Binder side chains at the surface of phosphohistidine phosphatase SixA

The site on the bacterial phosphohistidine phosphatase SixA poses a problem of mixed chemistry. Leucines and prolines lie beside lysines, arginines and acidic residues, so a binder meets oily and charged surface within a short distance. Structures and effects on binding alike come from a prediction model, and none has been measured.

Target sequence: MTSPSPIGTVVLIRHGIAEDRGGDKPDALRELTPKGAKRALAVLRLALPLLPAPDRILSSPYRRANQTAHLIAHLAHDLDMKLPDIELDDRLTPDEEQILCNEIGAAFEAGDGSSETVWLVGHNPSLEALARRLCGGEVILKKAGVAVIEQGGLVLLLKPKLAEGFED

Starting binder: QRRYWNPFTKENLERHFEKAYKDAREFFVNDYDEDYYDDDDDDGKMTEEEFEAFMADYRQQLLNVYLANQ

The 70-residue binder has an N-terminal loop and two helices joined by an acidic loop. Each mutant is made from the best design so far, the incumbent, and compared with it.

The first mutant combines R2I, F28K, G44W and Y58V, and is predicted to bind far worse. No reliable pose emerges, so only the old contacts offer clues. Binder Phe28, in the first helix, lay against target Arg39, Ala42, Val43 and Pro160, while binder Tyr58, in the second, covered target Leu46, Leu50 and Phe166. Losing these rings seems likelier to matter than changing the peripheral loop positions 2 and 44.

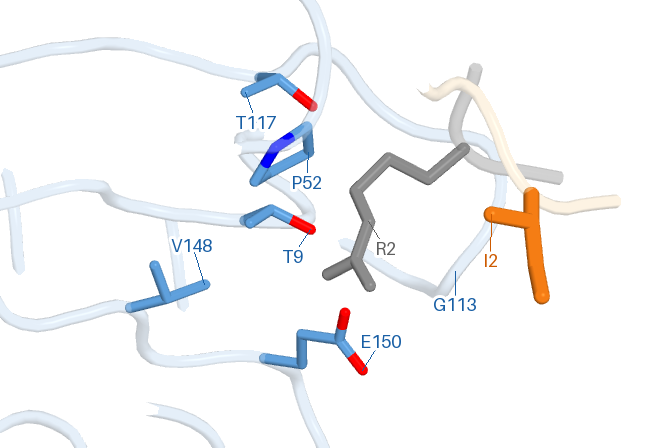
R2I near target Pro52, Gly113 and Thr117, with the old side chain gray, the new one orange and target residues blue. In every panel, a dashed line is a polar contact in that particular model; the text goes by what most predictions agree on, which may be fewer bonds.

Y4H, F27H, K45R and D57E together are predicted to be tolerated, with no gain, and the incumbent stays. Binder His4 gives up the tyrosine's contacts with target Leu50, Leu51, Pro52 and Glu150, and Arg45 of the binder finds no lasting partner. Binder His27 adds target Ala42, and binder Glu57 reaches target Phe166. Gains and losses may cancel.

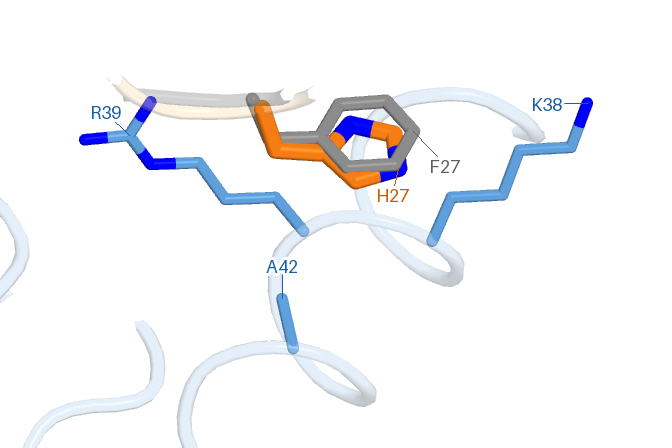
F27H beside target Lys38, Arg39 and Ala42.

D40E alone is expected to leave affinity about unchanged and is not kept. The longer acid in the binder's connecting loop retains a backbone hydrogen bond to target Lys142 and adds a salt bridge with target Arg14. Water competes for such pairs, which may explain the lack of reward.

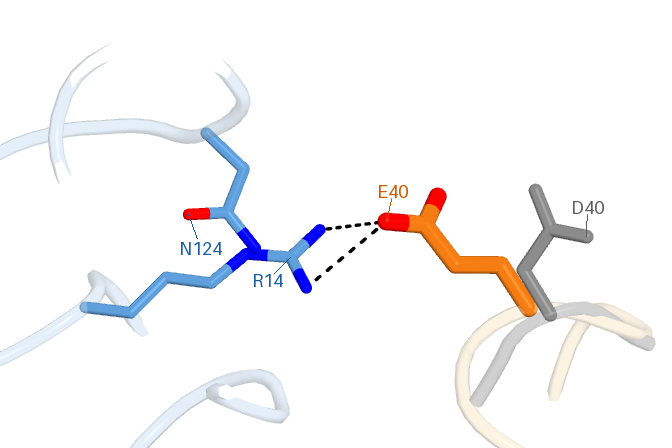
D40E with target Arg14 and Asn124.

The mutant carrying R3F, Y4L, A24V and Q61K is predicted to bind better and becomes the incumbent. The pose shifts, and binder Leu4 settles among target Leu48, Ala53, Met81, Leu83 and Trp119, a nonpolar cluster suited to a branched aliphatic chain. Binder Phe3 takes up target Leu50, and binder Val24 reaches target Leu46 and Leu162, where alanine made no lasting contact. Binder Lys61 keeps the glutamine's packing on target Leu50 and Phe166 and adds a salt bridge with target Asp168. Any of these could contribute.

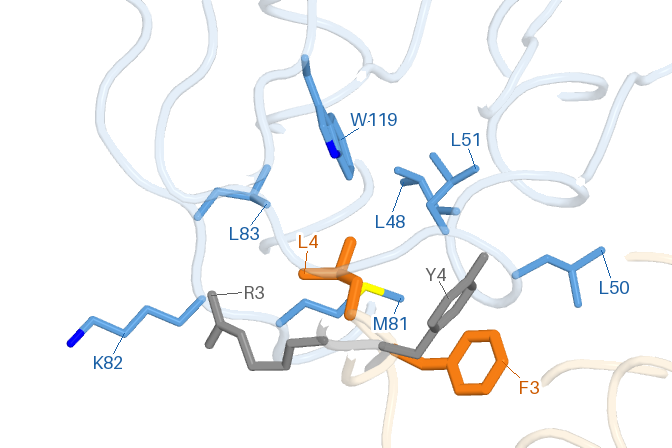
Y4L and R3F, with the old binder laid onto the new pose, near target Leu48, Leu50, Met81, Leu83 and Trp119.

D41N is predicted to be neutral and is set aside. Acid and amide alike only graze target Lys142, so this loop charge appears to do little in the current pose.

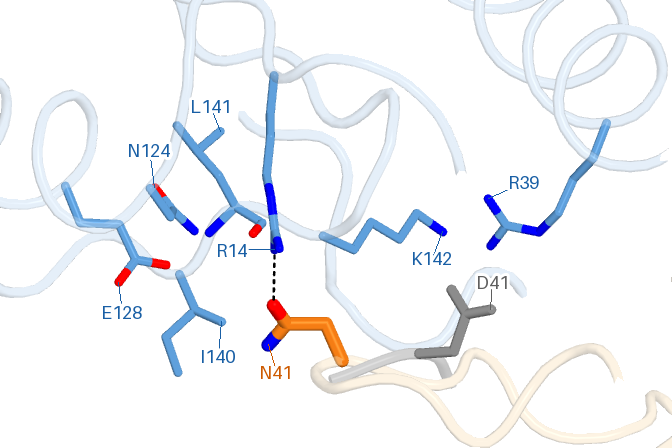
D41N near target Arg14, Arg39 and Lys142.

Q1S, H16I, F27Y and D38G are jointly predicted to be tolerated, without displacing the incumbent. Binder Tyr27 adds target Ala42 to its contact with target Lys38. The other swaps loosen contacts: binder Ser1 with target Pro52, binder Ile16 with target Arg45, Pro49 and Leu79, and binder Gly38 with target Lys143, whose salt bridge disappears.

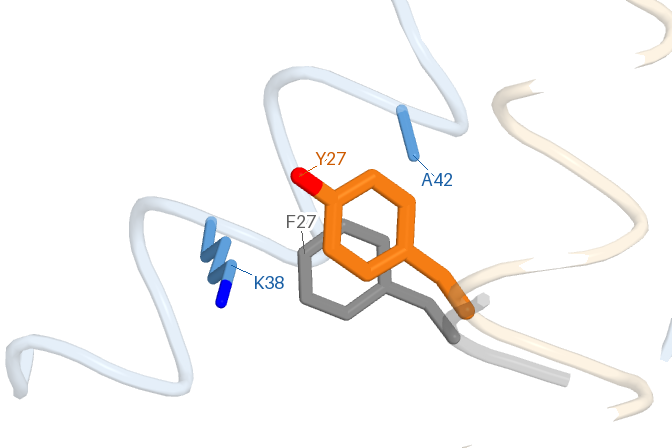
F27Y beside target Lys38 and Ala42.

A mutant with R2N, A20E, D40L and K61E is expected to reduce affinity and is dropped. Binder Asn2 keeps its backbone bond to target Ala53, and binder Glu20 gains a salt bridge with target Arg45. However, binder Leu40 cannot pair with target Arg14, and binder Glu61 loses target Phe166 and Asp168. Reversing the charge near that aspartate is a plausible cause, though not an isolated one.

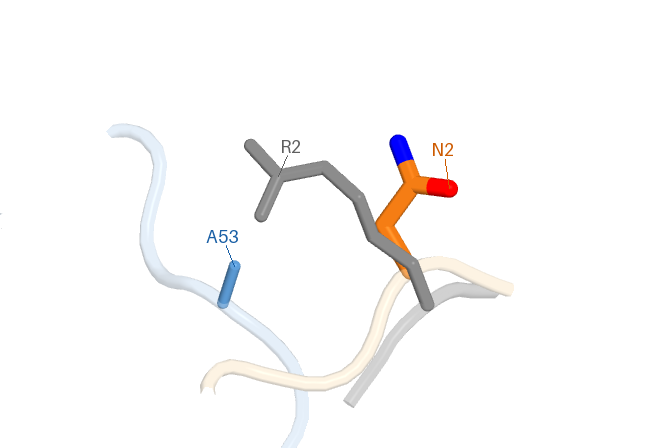
R2N next to target Ala53.

Y36D, D42E and M46E, all in the connecting loop, are predicted to be damaging as a set, so the incumbent stands. Binder Asp36 gains a salt bridge with target Lys143, while binder Glu42 has no regular partner. Binder Met46 had rested on target Leu162 and Ala163; the glutamate instead lies against target Lys161 and bonds to the Leu162 backbone. The new polar contacts may not repay the lost nonpolar cover.

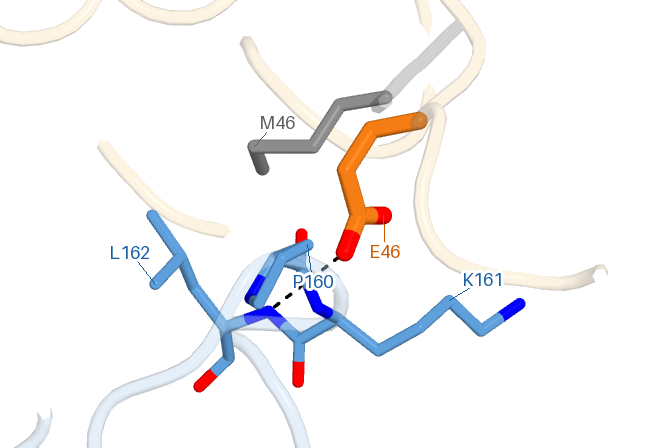
M46E, with the old binder laid onto the new pose, beside target Pro160, Lys161 and Leu162.

Y36L is expected neither to help nor to hurt, and is not adopted. Both side chains merely brush target Lys35, suggesting that this loop position does not need its ring here.

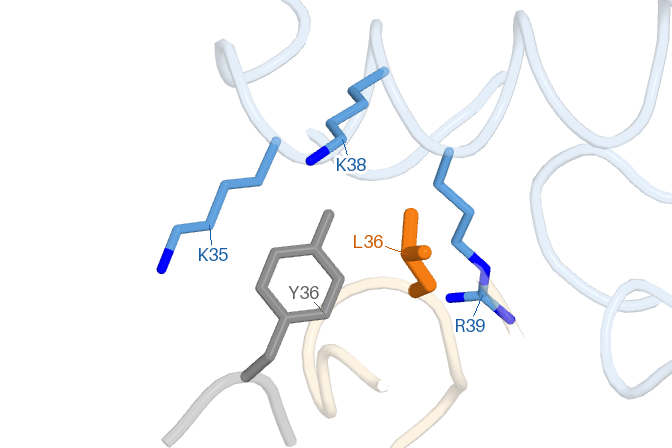
Y36L, with the old binder laid onto the new pose, near target Lys35, Lys38 and Arg39.

Together, K19I, Y58E and K61R are predicted to be severely damaging and are discarded. Binder Ile19 gains packing on target Arg45, but binder Glu58 loses the tyrosine's hydrogen bond to the target Leu46 backbone and its cover of Leu50 and Phe166. Binder Arg61, though still positive, no longer pairs with target Asp168, and the pose moves. A carboxylate is probably a poor replacement for a ring on so oily a patch.

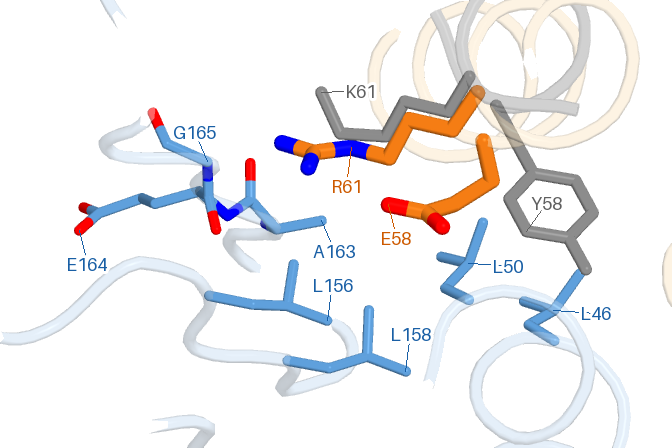
Y58E and K61R near target Leu46, Leu50 and Leu158.

The combination of Q1S, D41L, E50V and K61V is predicted to bind much worse and is also left behind. Binder Ser1 leaves target Pro52, binder Leu41 finds target Ile17, and binder Val50 stays on target Ala163. Binder Val61 holds target Leu50 but loses Phe166 and Asp168. Since Q1S was in a tolerated mutant, the short, uncharged valine at 61 is a likelier suspect.

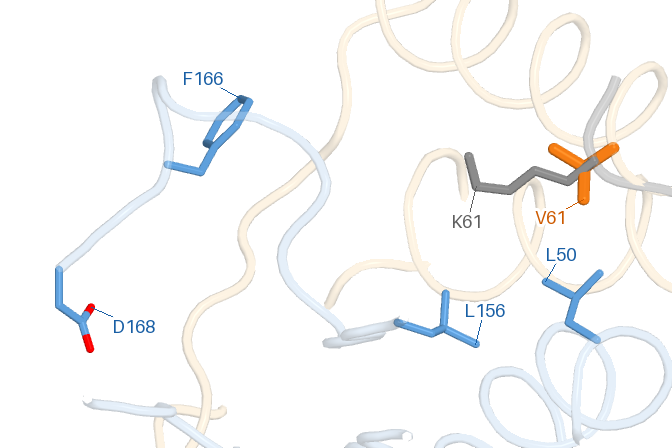
K61V with target Leu50, Phe166 and Asp168.

F28Y by itself is expected to enhance affinity, and this mutant becomes the incumbent. In the first helix, the binder's phenylalanine touched target Arg39, Val43 and Leu162. The tyrosine keeps Leu162, packs against target Pro160 and hydrogen-bonds to that proline's backbone. Its hydroxyl plausibly anchors the ring, although the binder's N-terminal contacts also rearrange.

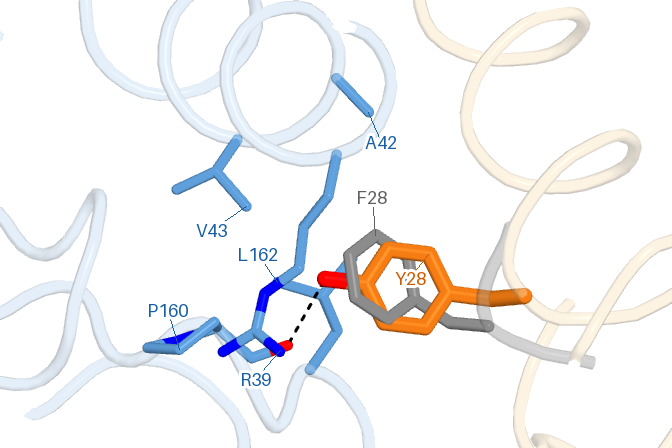
F28Y among target Arg39, Val43, Pro160 and Leu162.

H16Y, A20Y and F54T are expected to hurt greatly and are not retained. Binder Tyr16 preserves most of the histidine's contacts, and binder Tyr20 leans on target Arg45. In the second helix, binder Phe54 had spanned target Leu46, Leu162, Gly165 and Phe166, whereas threonine reaches only Leu162. Either that loss or the added bulk in the first helix could drive the accompanying shift in pose.

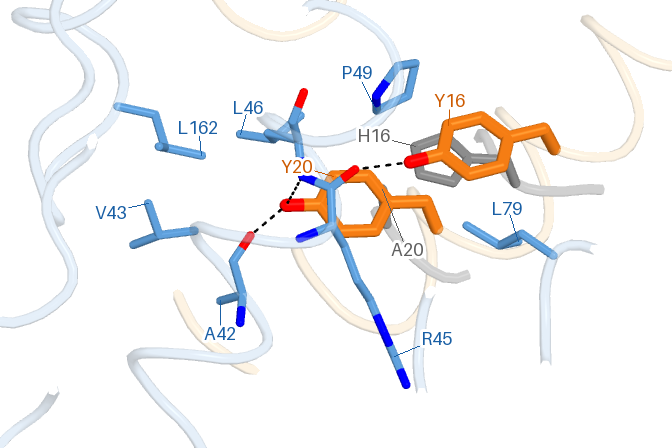
H16Y and A20Y near target Arg45, Leu46, Pro49 and Leu79.

H16I, F27Y and Y37D are predicted to be advantageous, and all pass into the new incumbent. The local contacts do not explain why. Binder Ile16 keeps only target Pro49, binder Tyr27 lies on target Lys38 and Arg39 as the phenylalanine did, and binder Asp37 lets go of target Ile17. Farther off, binder Arg2 regains a backbone bond with target Ala53. H16I and F27Y were earlier part of a neutral mutant, so the benefit may depend on Y37D or on the surrounding sequence.

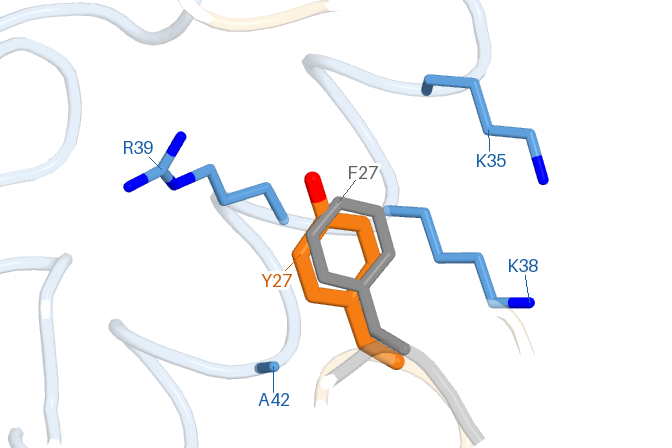
F27Y near target Lys35, Lys38, Arg39 and Ala42.

L4E is predicted to bind worse, leaving the incumbent in place. The binder's leucine sat among target Leu48, Ala53, Pro54, Met81, Leu83 and Trp119, and the glutamate holds none of them. The cost of burying a charge probably keeps it out, and binder Arg2 and Phe3 lose contacts too.

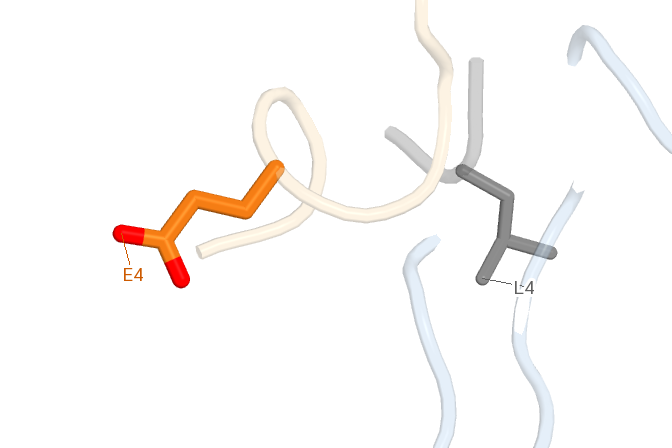
L4E, with the old binder laid onto the new pose and no target residue close enough to draw.

The mutant with L4Q, E26K, Y36N and D39N is expected to hurt and is passed over. Binder Gln4 retains only target Ala53, suggesting that even an uncharged polar group suits the cluster poorly. Binder Asn39 also loses the salt bridge with target Lys143, binder Asn36 trades packing on target Ile17 and Lys35 for a hydrogen bond to the latter, and binder Lys26 has no stable partner.

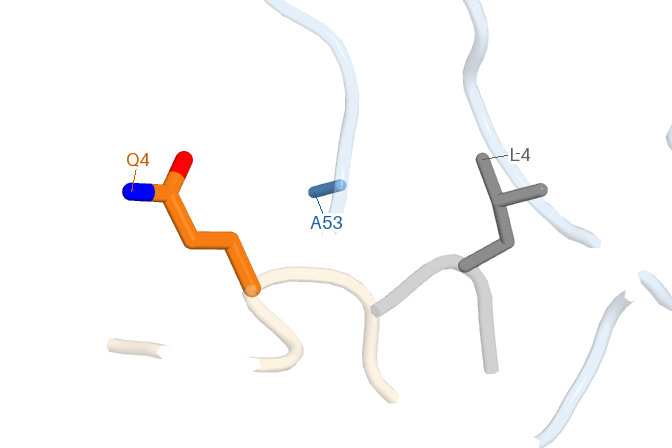
L4Q, with the old binder laid onto the new pose, beside target Ala53.

F54A alone is expected to reduce affinity sharply and is rejected. The binder's alanine keeps target Leu162 but cannot reach Leu46, Gly165 or Phe166, and the distant contacts of binder Arg15 with target Asp78, Leu79 and Asp80 also vanish. The ring apparently helps seat the whole binder, which fits the earlier result with threonine.

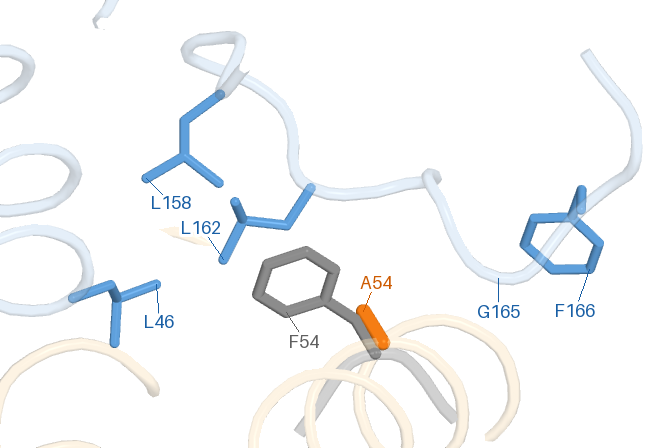
F54A among target Leu46, Leu162, Gly165 and Phe166.

F3V, Y28V and K61L are predicted to bind far worse in combination and are not carried forward. Binder Val3 loses the ring's packing on target Leu50 and Leu51, and binder Val28 loses target Pro160 along with its hydrogen bond. Binder Leu61 still covers target Leu50 and Phe166 but cannot pair with Asp168. Hydrophobicity without the reach or the polar tip seems insufficient, though the blame cannot be divided.

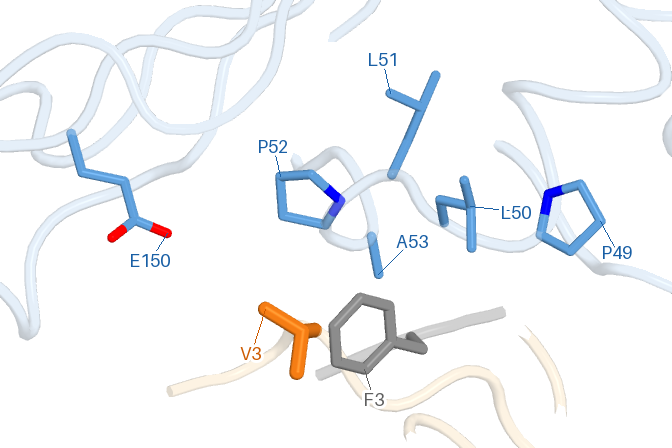
F3V near target Leu50, Leu51 and Pro52.

Q1S, L4Y and D42G are expected to reduce affinity, and the incumbent remains. Binder Ser1 loses a hydrogen bond to target Glu150, while binder Gly42 gives up only a glancing contact with target Lys161. Binder Tyr4 scarcely reaches target Ala53. Tyrosine also stayed outside the leucine's cluster in the starting design, so shape probably matters here as well as polarity.

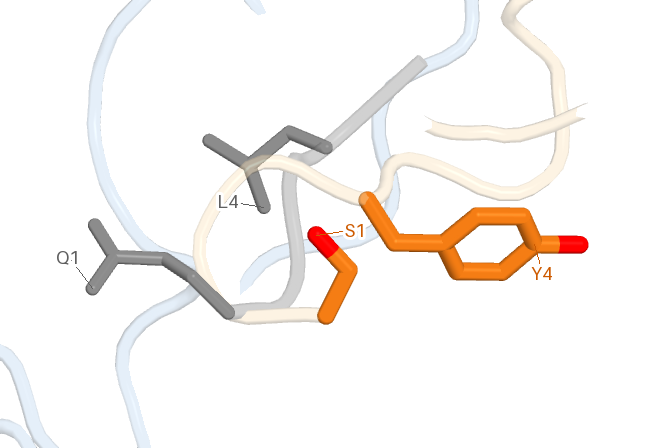
L4Y and Q1S, with the old binder laid onto the new pose and no target residue close enough to draw.

The overall best design carries R3F, Y4L, H16I, A24V, F27Y, F28Y, Y37D and Q61K. It is predicted to bind far better than the start, with a confidently modelled interface.

Final binder: QRFLWNPFTKENLERIFEKAYKDVREYYVNDYDEDYDDDDDDDGKMTEEEFEAFMADYRQKLLNVYLANQ

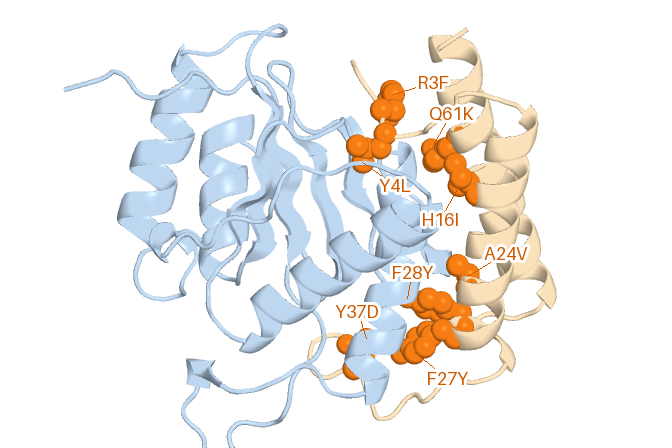
The whole final complex, with the target pale blue, the binder pale orange and side chains that differ from the start as orange spheres.

For this target, the predictions favor close nonpolar packing backed by a few well-placed polar groups. Single swaps support leucine at binder position 4 for the cluster around target Met81, Leu83 and Trp119, tyrosine at 28 for target Pro160 and Leu162, and phenylalanine at 54 for target Leu46, Leu162 and Phe166. Combined swaps suggest, less firmly, keeping binder Tyr58 over target Leu46, Leu50 and Phe166, binder Lys61 beside target Asp168, and nonpolar side chains at binder positions 3, 24 and 46. The predictions disfavor polar or aromatic replacements for binder Leu4, small or charged replacements for the rings at 28, 54 and 58, and giving up the lysine at 61. Conservative swaps at 40 and 41 in the acidic loop are predicted to change little, even when they add a salt bridge.